The target is the bacterial ATP-dependent Clp protease adapter protein ClpS.

Target sequence: MAAPLTPAHAADLPGETRTLPAPQAEGSTRLDRPWKVVVWDDPINLMSYVAYVFQRLFGFSAEVANRKMREVHEEGSSVVATEARERAEFFVSRLHAYGLQATLEKVES

Starting antibody Fv, with heavy (H:) and light (L:) chains each numbered sequentially: VH: EVQLVQSGAEVKKPGSSVKVSCKASGGTSDDGKISWVRQAPGQGLEWMGGIILIFGFANYAQKFQGRVTITADESTSTAYMELSSLRSEDTAVYYCARLDIPPTYAKITSLSWGQGTLVTVSS VL: NFMLTQPHSVSESPGKTVTISCTRSSGKISWGRFYWYQQRPGSAPTTVIYRKNGRFSGVPDRFSGSIDSSSNSASLTISGLKTEDEADYYCQSRDSSSGNVVFGGGTKLTVL

In silico complex, binder last:
Amino acid sequence: MAAPLTPAHAADLPGETRTLPAPQAEGSTRLDRPWKVVVWDDPINLMSYVAYVFQRLFGFSAEVANRKMREVHEEGSSVVATEARERAEFFVSRLHAYGLQATLEKVES
Amino acid sequence: EVQLVQSGAEVKKPGSSVKVSCKASGGTSDDGKISWVRQAPGQGLEWMGGIILIFGFANYAQKFQGRVTITADESTSTAYMELSSLRSEDTAVYYCARLDIPPTYAKITSLSWGQGTLVTVSS
Amino acid sequence: NFMLTQPHSVSESPGKTVTISCTRSSGKISWGRFYWYQQRPGSAPTTVIYRKNGRFSGVPDRFSGSIDSSSNSASLTISGLKTEDEADYYCQSRDSSSGNVVFGGGTKLTVL
């Protein structure tokens, strides 16, 4: 049995509101986080398990985790993080290890 | 290509147990969840439970809680389903299934299914 | 807990359109996503429909899924019916209250 993942990305992202990351600025106030981590609905993972993974991996409260899980279930997908590329790839890798369907999408066109 | 290879058919007496294996092969992305579904002759599909291979987290359908044990050997990418206290009603084909886990940028497309394992429970 | 009820069998001629229903016994049909599986005789099931975005590749465009709130059902529609579509079809959803994966009873499609 593997240990829970340590980091949560919650420091910059409010749990209740989804916002685009601030543009990345060299030596200034902002870091551009142009990559969305998207979790997709799947036929076999139970909703309570999905909510558990969201709490463990992203440090969400139970309320936020359940809201994101319901988005996956009802909308087909949910954005669970917006990060710089390397960090977003890390989260997708961890979601895959938990057996969830996840992808990266670049914000905007 | 991910493939699921199950152990061979078994004939069991009532009251005994059966343990069916499901080996996932086809690359380093074979970690993930293995689910177990059975199908009695002439009947529909019935979910039994599943396990996350790398973490060993198992969950079970309420109907089978207490009779089914699902385990995994992460080092061999093999899941096991053991059903105890067998009855004639447990005669079925037992399937394992896995969600295909894509590269980071590609979409997940389907479940991969094992070939099935016939378990016959007869006196 | 809920059940998913499907007609036992349906039949239709090649080239026509058939619809297979999947009715949820309790709670609202809109509370979950539905998946459809095809099983030919002697074979393991295969996934045929994941609505939105068409995520299950290799499935012809003539297969589609829908939800009807007034009848509390999901439907699989197969247009341009081909003899190769003859199979058993199962709907599936998840029961958020029990945590179970729930399958419908299955529908045998005959192409005459």

Every structure and every effect on binding described here comes from computation, not from experiment.

## Trial 1: H:Lys33, H:Ile101 and H:Pro103

Is it worth putting isoleucine in place of H:Lys33, phenylalanine in place of H:Ile101 and valine in place of H:Pro103?

Probably not; binding is predicted to fall relative to the parent, the best design so far. In the parent, H:Lys33 rests against target Ile44 and hydrogen-bonds to Asn45, H:Ile101 meets target His96, and H:Pro103 has no lasting contact. The variant cannot be placed reliably, so no single replacement can be blamed. The starting design remains the parent.

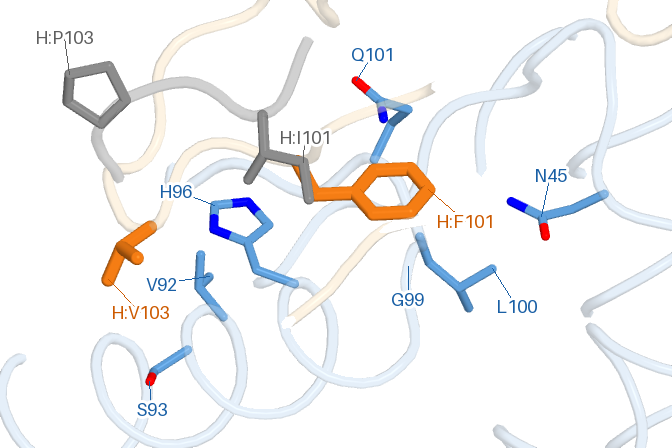
Phenylalanine in place of H:Ile101 and valine in place of H:Pro103 are overlaid on the parent's pose, with old side chains gray, new ones orange and target residues, including Val92, His96 and Gln101, blue. Each close-up shows one of several predicted models, with close polar atoms joined by dashes; only those that persist from model to model count as bonds in the text.

## Trial 2: H:Pro102

How does histidine in place of H:Pro102 affect affinity?

Predicted affinity decreases. The proline only grazes target His96 and Gln101, and the variant's position is uncertain. Such light contacts explain little, though proline's rigidity may help shape CDR-H3.

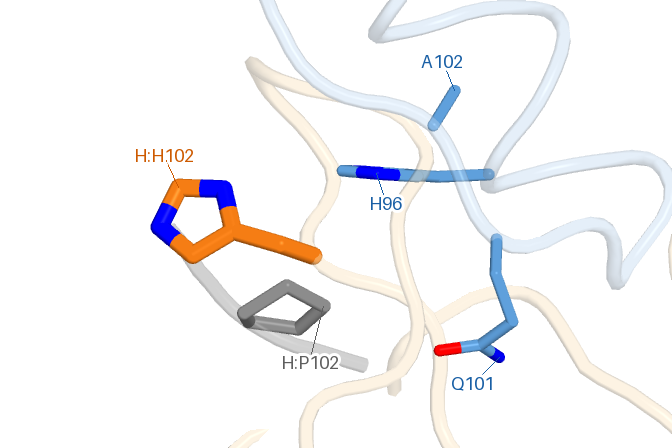
Histidine in place of H:Pro102 is overlaid on the parent's pose near target His96, Gln101 and Ala102.

## Trial 3: H:Leu99, H:Tyr105 and L:Ser96

Do serine in place of H:Leu99, serine in place of H:Tyr105 and asparagine in place of L:Ser96 impair binding?

No; modelled binding is about the same, and the parent stays. H:Ser99 gives up nearly all of leucine's packing. H:Ser105 trades packing against target Trp35 and Leu104, and hydrogen bonds to Arg85 and Glu89, for a backbone bond to Gln101. L:Asn96 still meets target Met47. The pose shifts, and new contacts, including a salt bridge from H:Lys33 to target Asp42, may offset the losses.

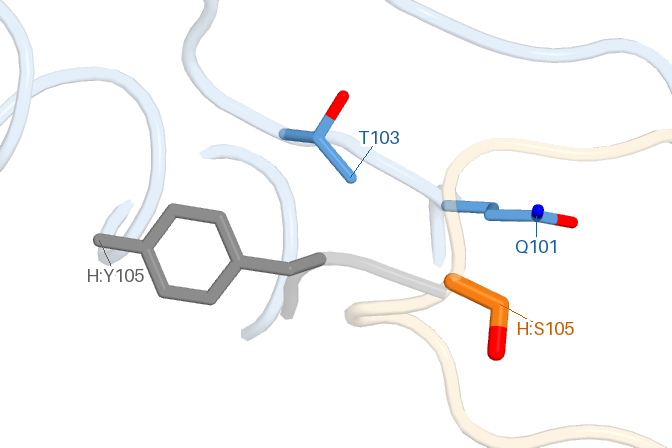
Serine in place of H:Tyr105 appears near target Gln101 and Thr103, with the parent overlaid on the new pose.

## Trial 4: H:Ile52, H:Phe55 and L:Arg33

Are lysine in place of H:Ile52, leucine in place of H:Phe55 and serine in place of L:Arg33 worth trying together?

Probably not; weaker binding is expected. In the parent, the two CDR-H2 residues cover target Tyr49, Ala97 and Tyr98, while L:Arg33 lies against target Asp41 and His73. A charge may suit that aromatic patch poorly, but the variant has no dependable pose and the three effects cannot be separated.

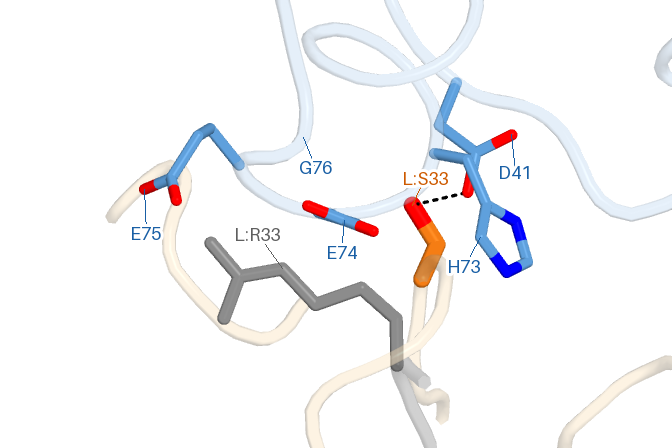
Serine in place of L:Arg33 is shown with target Asp41 and His73 through Gly76.

## Trial 5: H:Leu99, H:Asp100 and H:Ile101

What happens to affinity with histidine in place of H:Leu99, glutamate in place of H:Asp100 and phenylalanine in place of H:Ile101?

Computed affinity drops. In the parent, this stretch of CDR-H3 touches target Asp42 through Ile44, His96 and Gln101. Three larger neighbors might be hard to accommodate, but the modelled complex is too uncertain to tell.

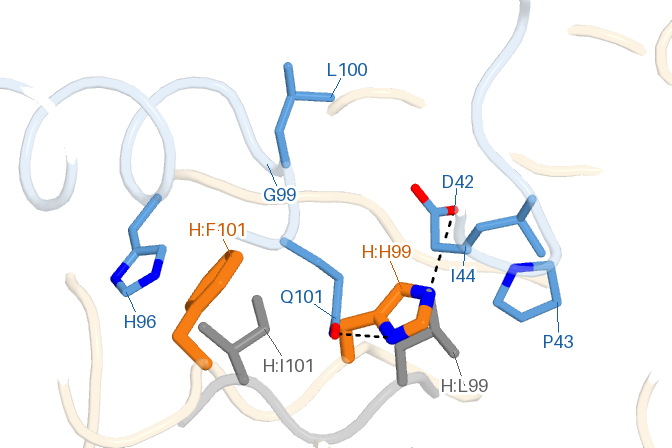
Histidine in place of H:Leu99 and phenylalanine in place of H:Ile101 are shown near target Asp42 through Ile44, His96 and Gln101.

## Trial 6: L:Gln92

Does leucine in place of L:Gln92 impair binding?

Yes, binding is predicted to suffer. This CDR-L3 glutamine sits against target Pro43 and hydrogen-bonds to its backbone. Leucine's side chain cannot make that bond, a plausible cause, although the variant's own contacts are unresolved.

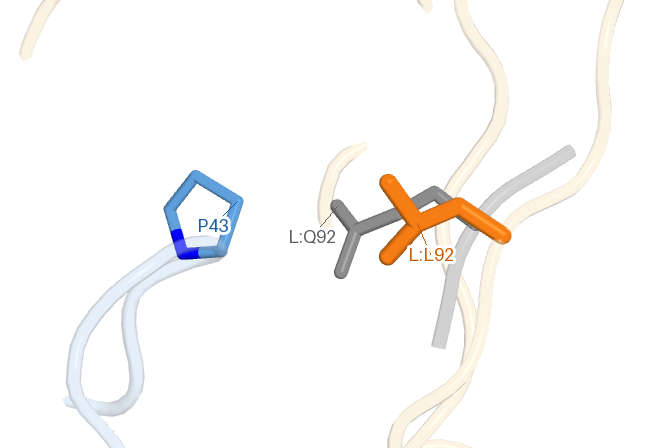
Leucine in place of L:Gln92 is overlaid on the parent's pose beside target Pro43.

## Trial 7: H:Leu111

Would valine in place of H:Leu111 pay off?

Probably not; a loss of binding is predicted. The CDR-H3 leucine nestles against target Pro43 and Ile44. Valine is also hydrophobic but shorter, and may not reach them; there is no trustworthy pose to confirm this.

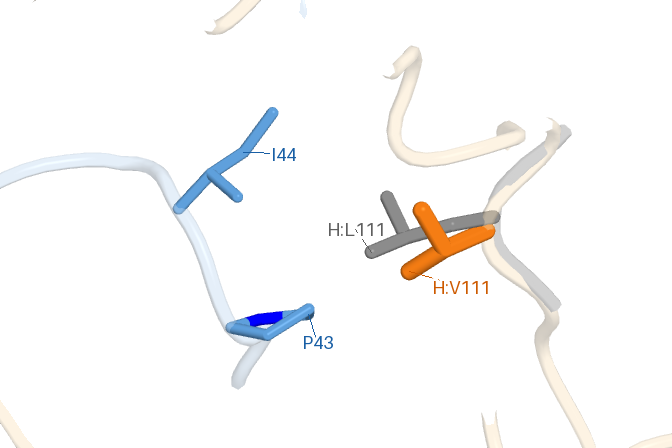
Valine in place of H:Leu111 is overlaid on the parent's pose beside target Pro43 and Ile44.

## Trial 8: L:Trp31, L:Arg33 and L:Gly54

How does affinity respond to arginine in place of L:Trp31, serine in place of L:Arg33 and tyrosine in place of L:Gly54?

Predicted affinity increases greatly, and this variant becomes the parent. In CDR-L1, tryptophan's backbone bond to target His73 gives way to a salt bridge from L:Arg31 to target Glu75 and a backbone pairing with Glu74. Where L:Arg33 simply leans on target Asp41 and His73, L:Ser33 hydrogen-bonds to the first and pairs backbones with the second. In CDR-L2, L:Tyr54 reaches target Trp40, which glycine does not.

The pose shifts, and H:Lys33 gains a salt bridge to target Asp42. Better matching of these acidic residues probably helps, but no replacement earns the credit alone; L:Ser33 also appears in the unfavorable combination of trial 4.

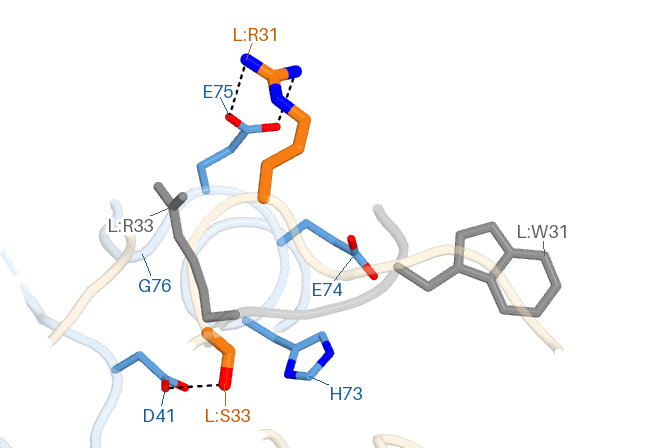
Serine in place of L:Arg33 and arginine in place of L:Trp31 are shown with target Asp41 and His73 through Gly76.

## Trial 9: H:Thr109

Does glycine in place of H:Thr109 weaken binding?

No, it improves modelled binding and is carried forward into the parent. Threonine only brushes target Gln101, whereas the glycine backbone hydrogen-bonds to it. The pose shifts: H:Pro102 and H:Thr104 lose some packing, while H:Tyr105 gains contact with target Val92 and a backbone pairing with Leu104. Glycine's flexibility may let CDR-H3 settle against the target's strand.

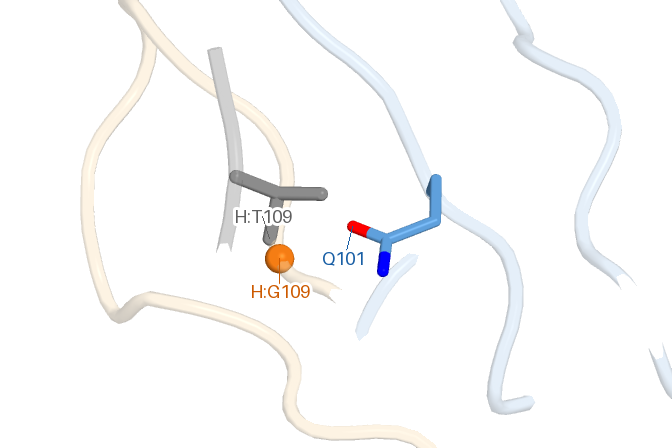
Glycine in place of H:Thr109 is shown with target Gln101.

## Trial 10: H:Ile101

Is phenylalanine in place of H:Ile101 worthwhile on its own?

Probably not; binding is expected to fall. The ring keeps isoleucine's contacts with target His96 and Gly99 and adds Leu100 and Gln101. However, H:Lys33 exchanges its bonds to target Asp42 and Gly99 for one to the Ile44 backbone, and H:Phe57 leaves target Leu46. The extra packing apparently fails to repay those losses.

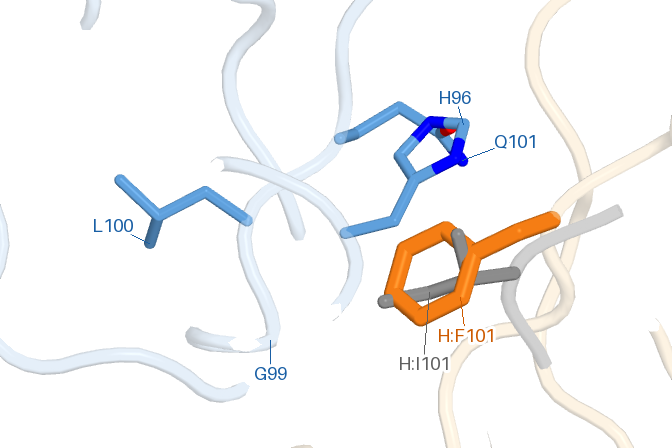
Phenylalanine in place of H:Ile101 is shown with target His96, Gly99, Leu100 and Gln101.

## Trial 11: H:Leu99

What does histidine in place of H:Leu99 do to affinity?

Modelled affinity decreases. Leucine touches target Asp42 and Gln101, and histidine adds Pro43 and Ile44, yet L:Gln92 loses its hydrogen bond to the target Pro43 backbone. The rigid, polar ring may disturb the fit around this loop.

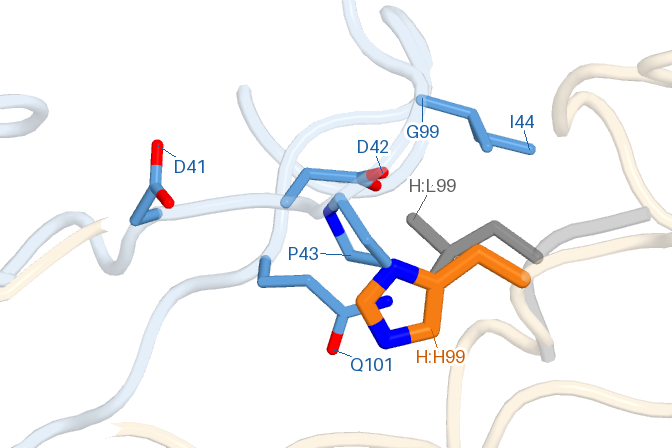
Histidine in place of H:Leu99 is shown with target Asp41 through Ile44, Gly99 and Gln101.

## Trial 12: H:Ile108

Does serine in place of H:Ile108 impair binding?

Yes, predicted binding is severely impaired. Isoleucine lies against target Trp40 and Gln101, while serine holds no stable contact. H:Tyr105 also loses its packing against target Glu89 and Val92. Hydrophobic bulk beside the tryptophan seems to anchor this part of CDR-H3.

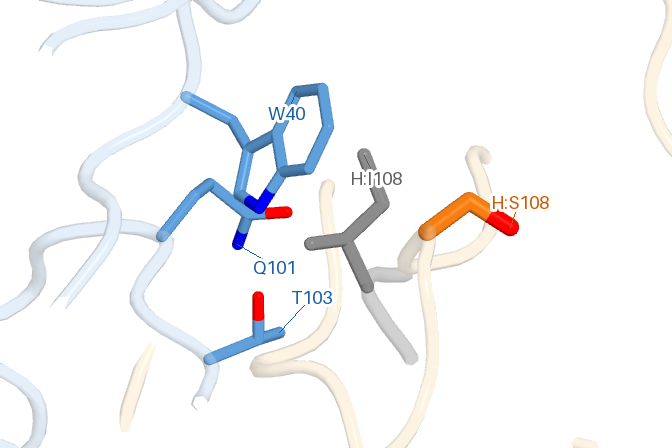
Serine in place of H:Ile108 is shown with target Trp40, Gln101 and Thr103.

## Trial 13: H:Asp100

Is asparagine in place of H:Asp100 worth adopting?

Not for binding; no clear change is expected, and the parent stays. Both residues hydrogen-bond to target Gln101 through their own backbone, which may explain why the charge matters little. H:Lys33 and L:Gln92 lose the same bonds as in trials 10 and 11, so those losses alone cannot explain the earlier declines.

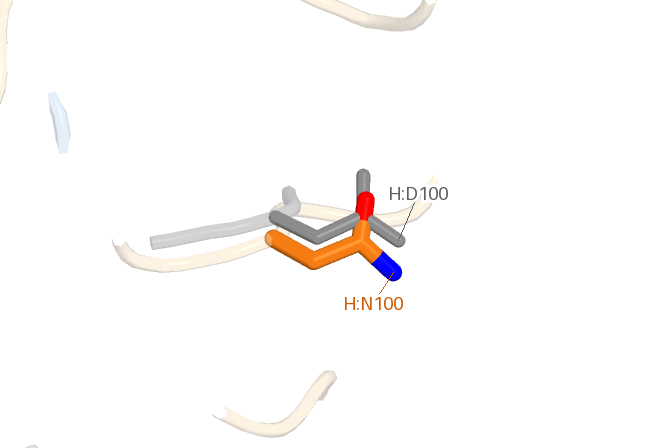
Asparagine in place of H:Asp100 is shown with no target residue close enough to draw.

## Trial 14: H:Ile101, H:Pro102 and H:Leu111

How do phenylalanine in place of H:Ile101, histidine in place of H:Pro102 and phenylalanine in place of H:Leu111 affect affinity?

Computed affinity falls sharply. Local contacts change little: H:Phe101 adds target Gln101, H:His102 still only skims the surface, and H:Phe111 keeps target Pro43 and Ile44. Farther along, H:Tyr105 loses target Val92 and its backbone pairing with Leu104, suggesting that the combined bulk distorts CDR-H3.

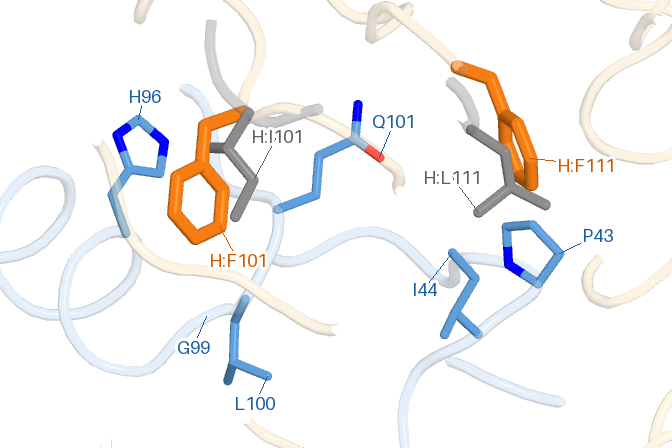
Phenylalanines in place of H:Ile101 and H:Leu111 are shown near target Pro43, Ile44, His96 and Gln101.

## Trial 15: H:Leu99, H:Ile101 and L:Ser96

Do methionine in place of H:Leu99, phenylalanine in place of H:Ile101 and glycine in place of L:Ser96 harm binding?

No; predicted binding is left about intact, and the parent is kept. H:Met99 adds contact with target Pro43 and Ile44, H:Phe101 adds target Leu100 and Gln101, and L:Gly96 loosens contact with target Met47 and His73. Unlike in trial 10, H:Lys33 keeps its bonds. Flexible methionine might accommodate the phenylalanine, but its effect is not isolated.

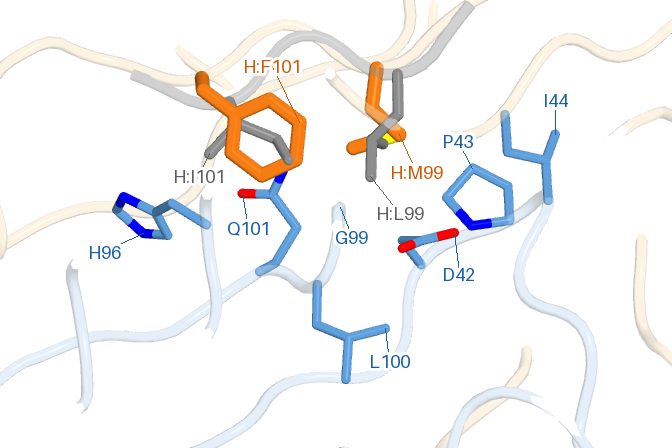
Methionine in place of H:Leu99 and phenylalanine in place of H:Ile101 are shown near target Asp42 through Ile44, His96 and Gln101.

## Trial 16: L:Tyr35

Would serine in place of L:Tyr35 be worthwhile?

Probably not; a large loss of binding is predicted. Tyrosine hydrogen-bonds to the target's Asp41 side chain and Asp41 and Asp42 backbones, while pressing against Asp42 and Pro43. Serine scarcely reaches target Pro43. It retains a hydroxyl but presumably lacks the length to deliver it.

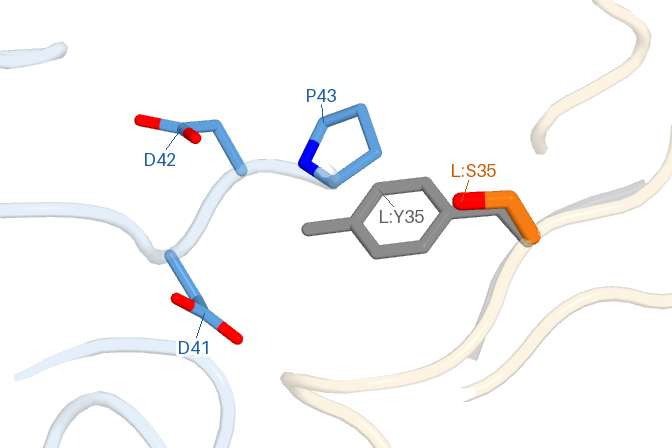
Serine in place of L:Tyr35 is shown with target Asp41, Asp42 and Pro43.

## Trial 17: L:Lys52

What effect does asparagine in place of L:Lys52 have on affinity?

No discernible effect is predicted, and the parent stays. Neither residue at this CDR-L2 position engages the target steadily, and contacts gained elsewhere, such as H:Tyr105 bonding to target Ser93, bring no evident benefit.

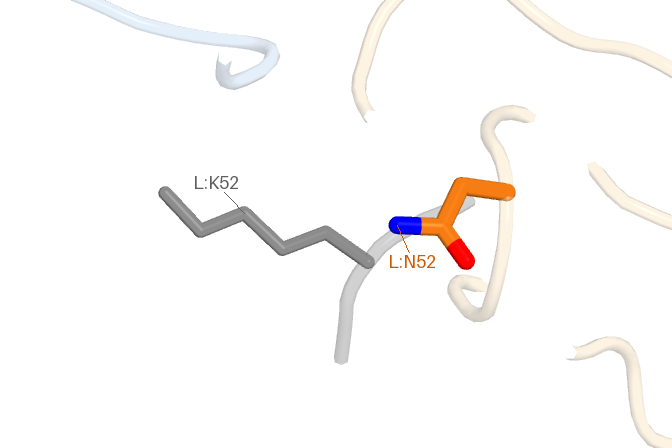
Asparagine in place of L:Lys52 is shown with the parent overlaid on the new pose and no target residue near enough to draw.

## The resulting design

The best design carries the replacements of trials 8 and 9: L:Arg31, L:Ser33, L:Tyr54 and H:Gly109. It is predicted to bind far better than the starting design, with moderate confidence in the modelled interface.

Final sequence: VH: EVQLVQSGAEVKKPGSSVKVSCKASGGTSDDGKISWVRQAPGQGLEWMGGIILIFGFANYAQKFQGRVTITADESTSTAYMELSSLRSEDTAVYYCARLDIPPTYAKIGSLSWGQGTLVTVSS VL: NFMLTQPHSVSESPGKTVTISCTRSSGKISRGSFYWYQQRPGSAPTTVIYRKNYRFSGVPDRFSGSIDSSSNSASLTISGLKTEDEADYYCQSRDSSSGNVVFGGGTKLTVL

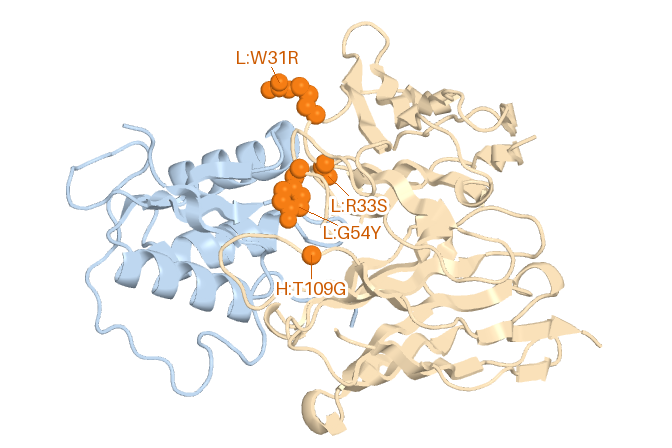
The whole final complex is shown with the target pale blue, the binder pale orange and side chains that differ from the start as orange spheres.

## What ClpS wants from a binder

At the target's Asp41 to Asn45 loop, the predictions favor polar side chains with reach, especially L:Tyr35 and also L:Gln92, beside the aliphatic H:Leu111. H:Lys33 and L:Arg94 supply salt bridges to the loop's aspartates. They also favor, as a set, basic L:Arg31 and small, polar L:Ser33 along target His73 to Glu75, with aromatic L:Tyr54 on target Trp40.

In CDR-H3, the predictions favor hydrophobic H:Ile108 against target Trp40 and flexible H:Gly109 bonding to target Gln101. H:Tyr105 pairs with the target's strand, while hydrophobic CDR-H2 residues cover target Leu46, Tyr49 and Tyr52.

Asparagine appears tolerated in place of H:Asp100 or L:Lys52. The predictions argue most strongly against shrinking L:Tyr35 or H:Ile108 to serine, or enlarging H:Ile101, H:Pro102 and H:Leu111 together. They also disfavor shortening H:Leu111, removing the amide of L:Gln92, histidine in place of H:Leu99 or H:Pro102, and phenylalanine alone in place of H:Ile101. Touching more of the target does not by itself improve predicted binding.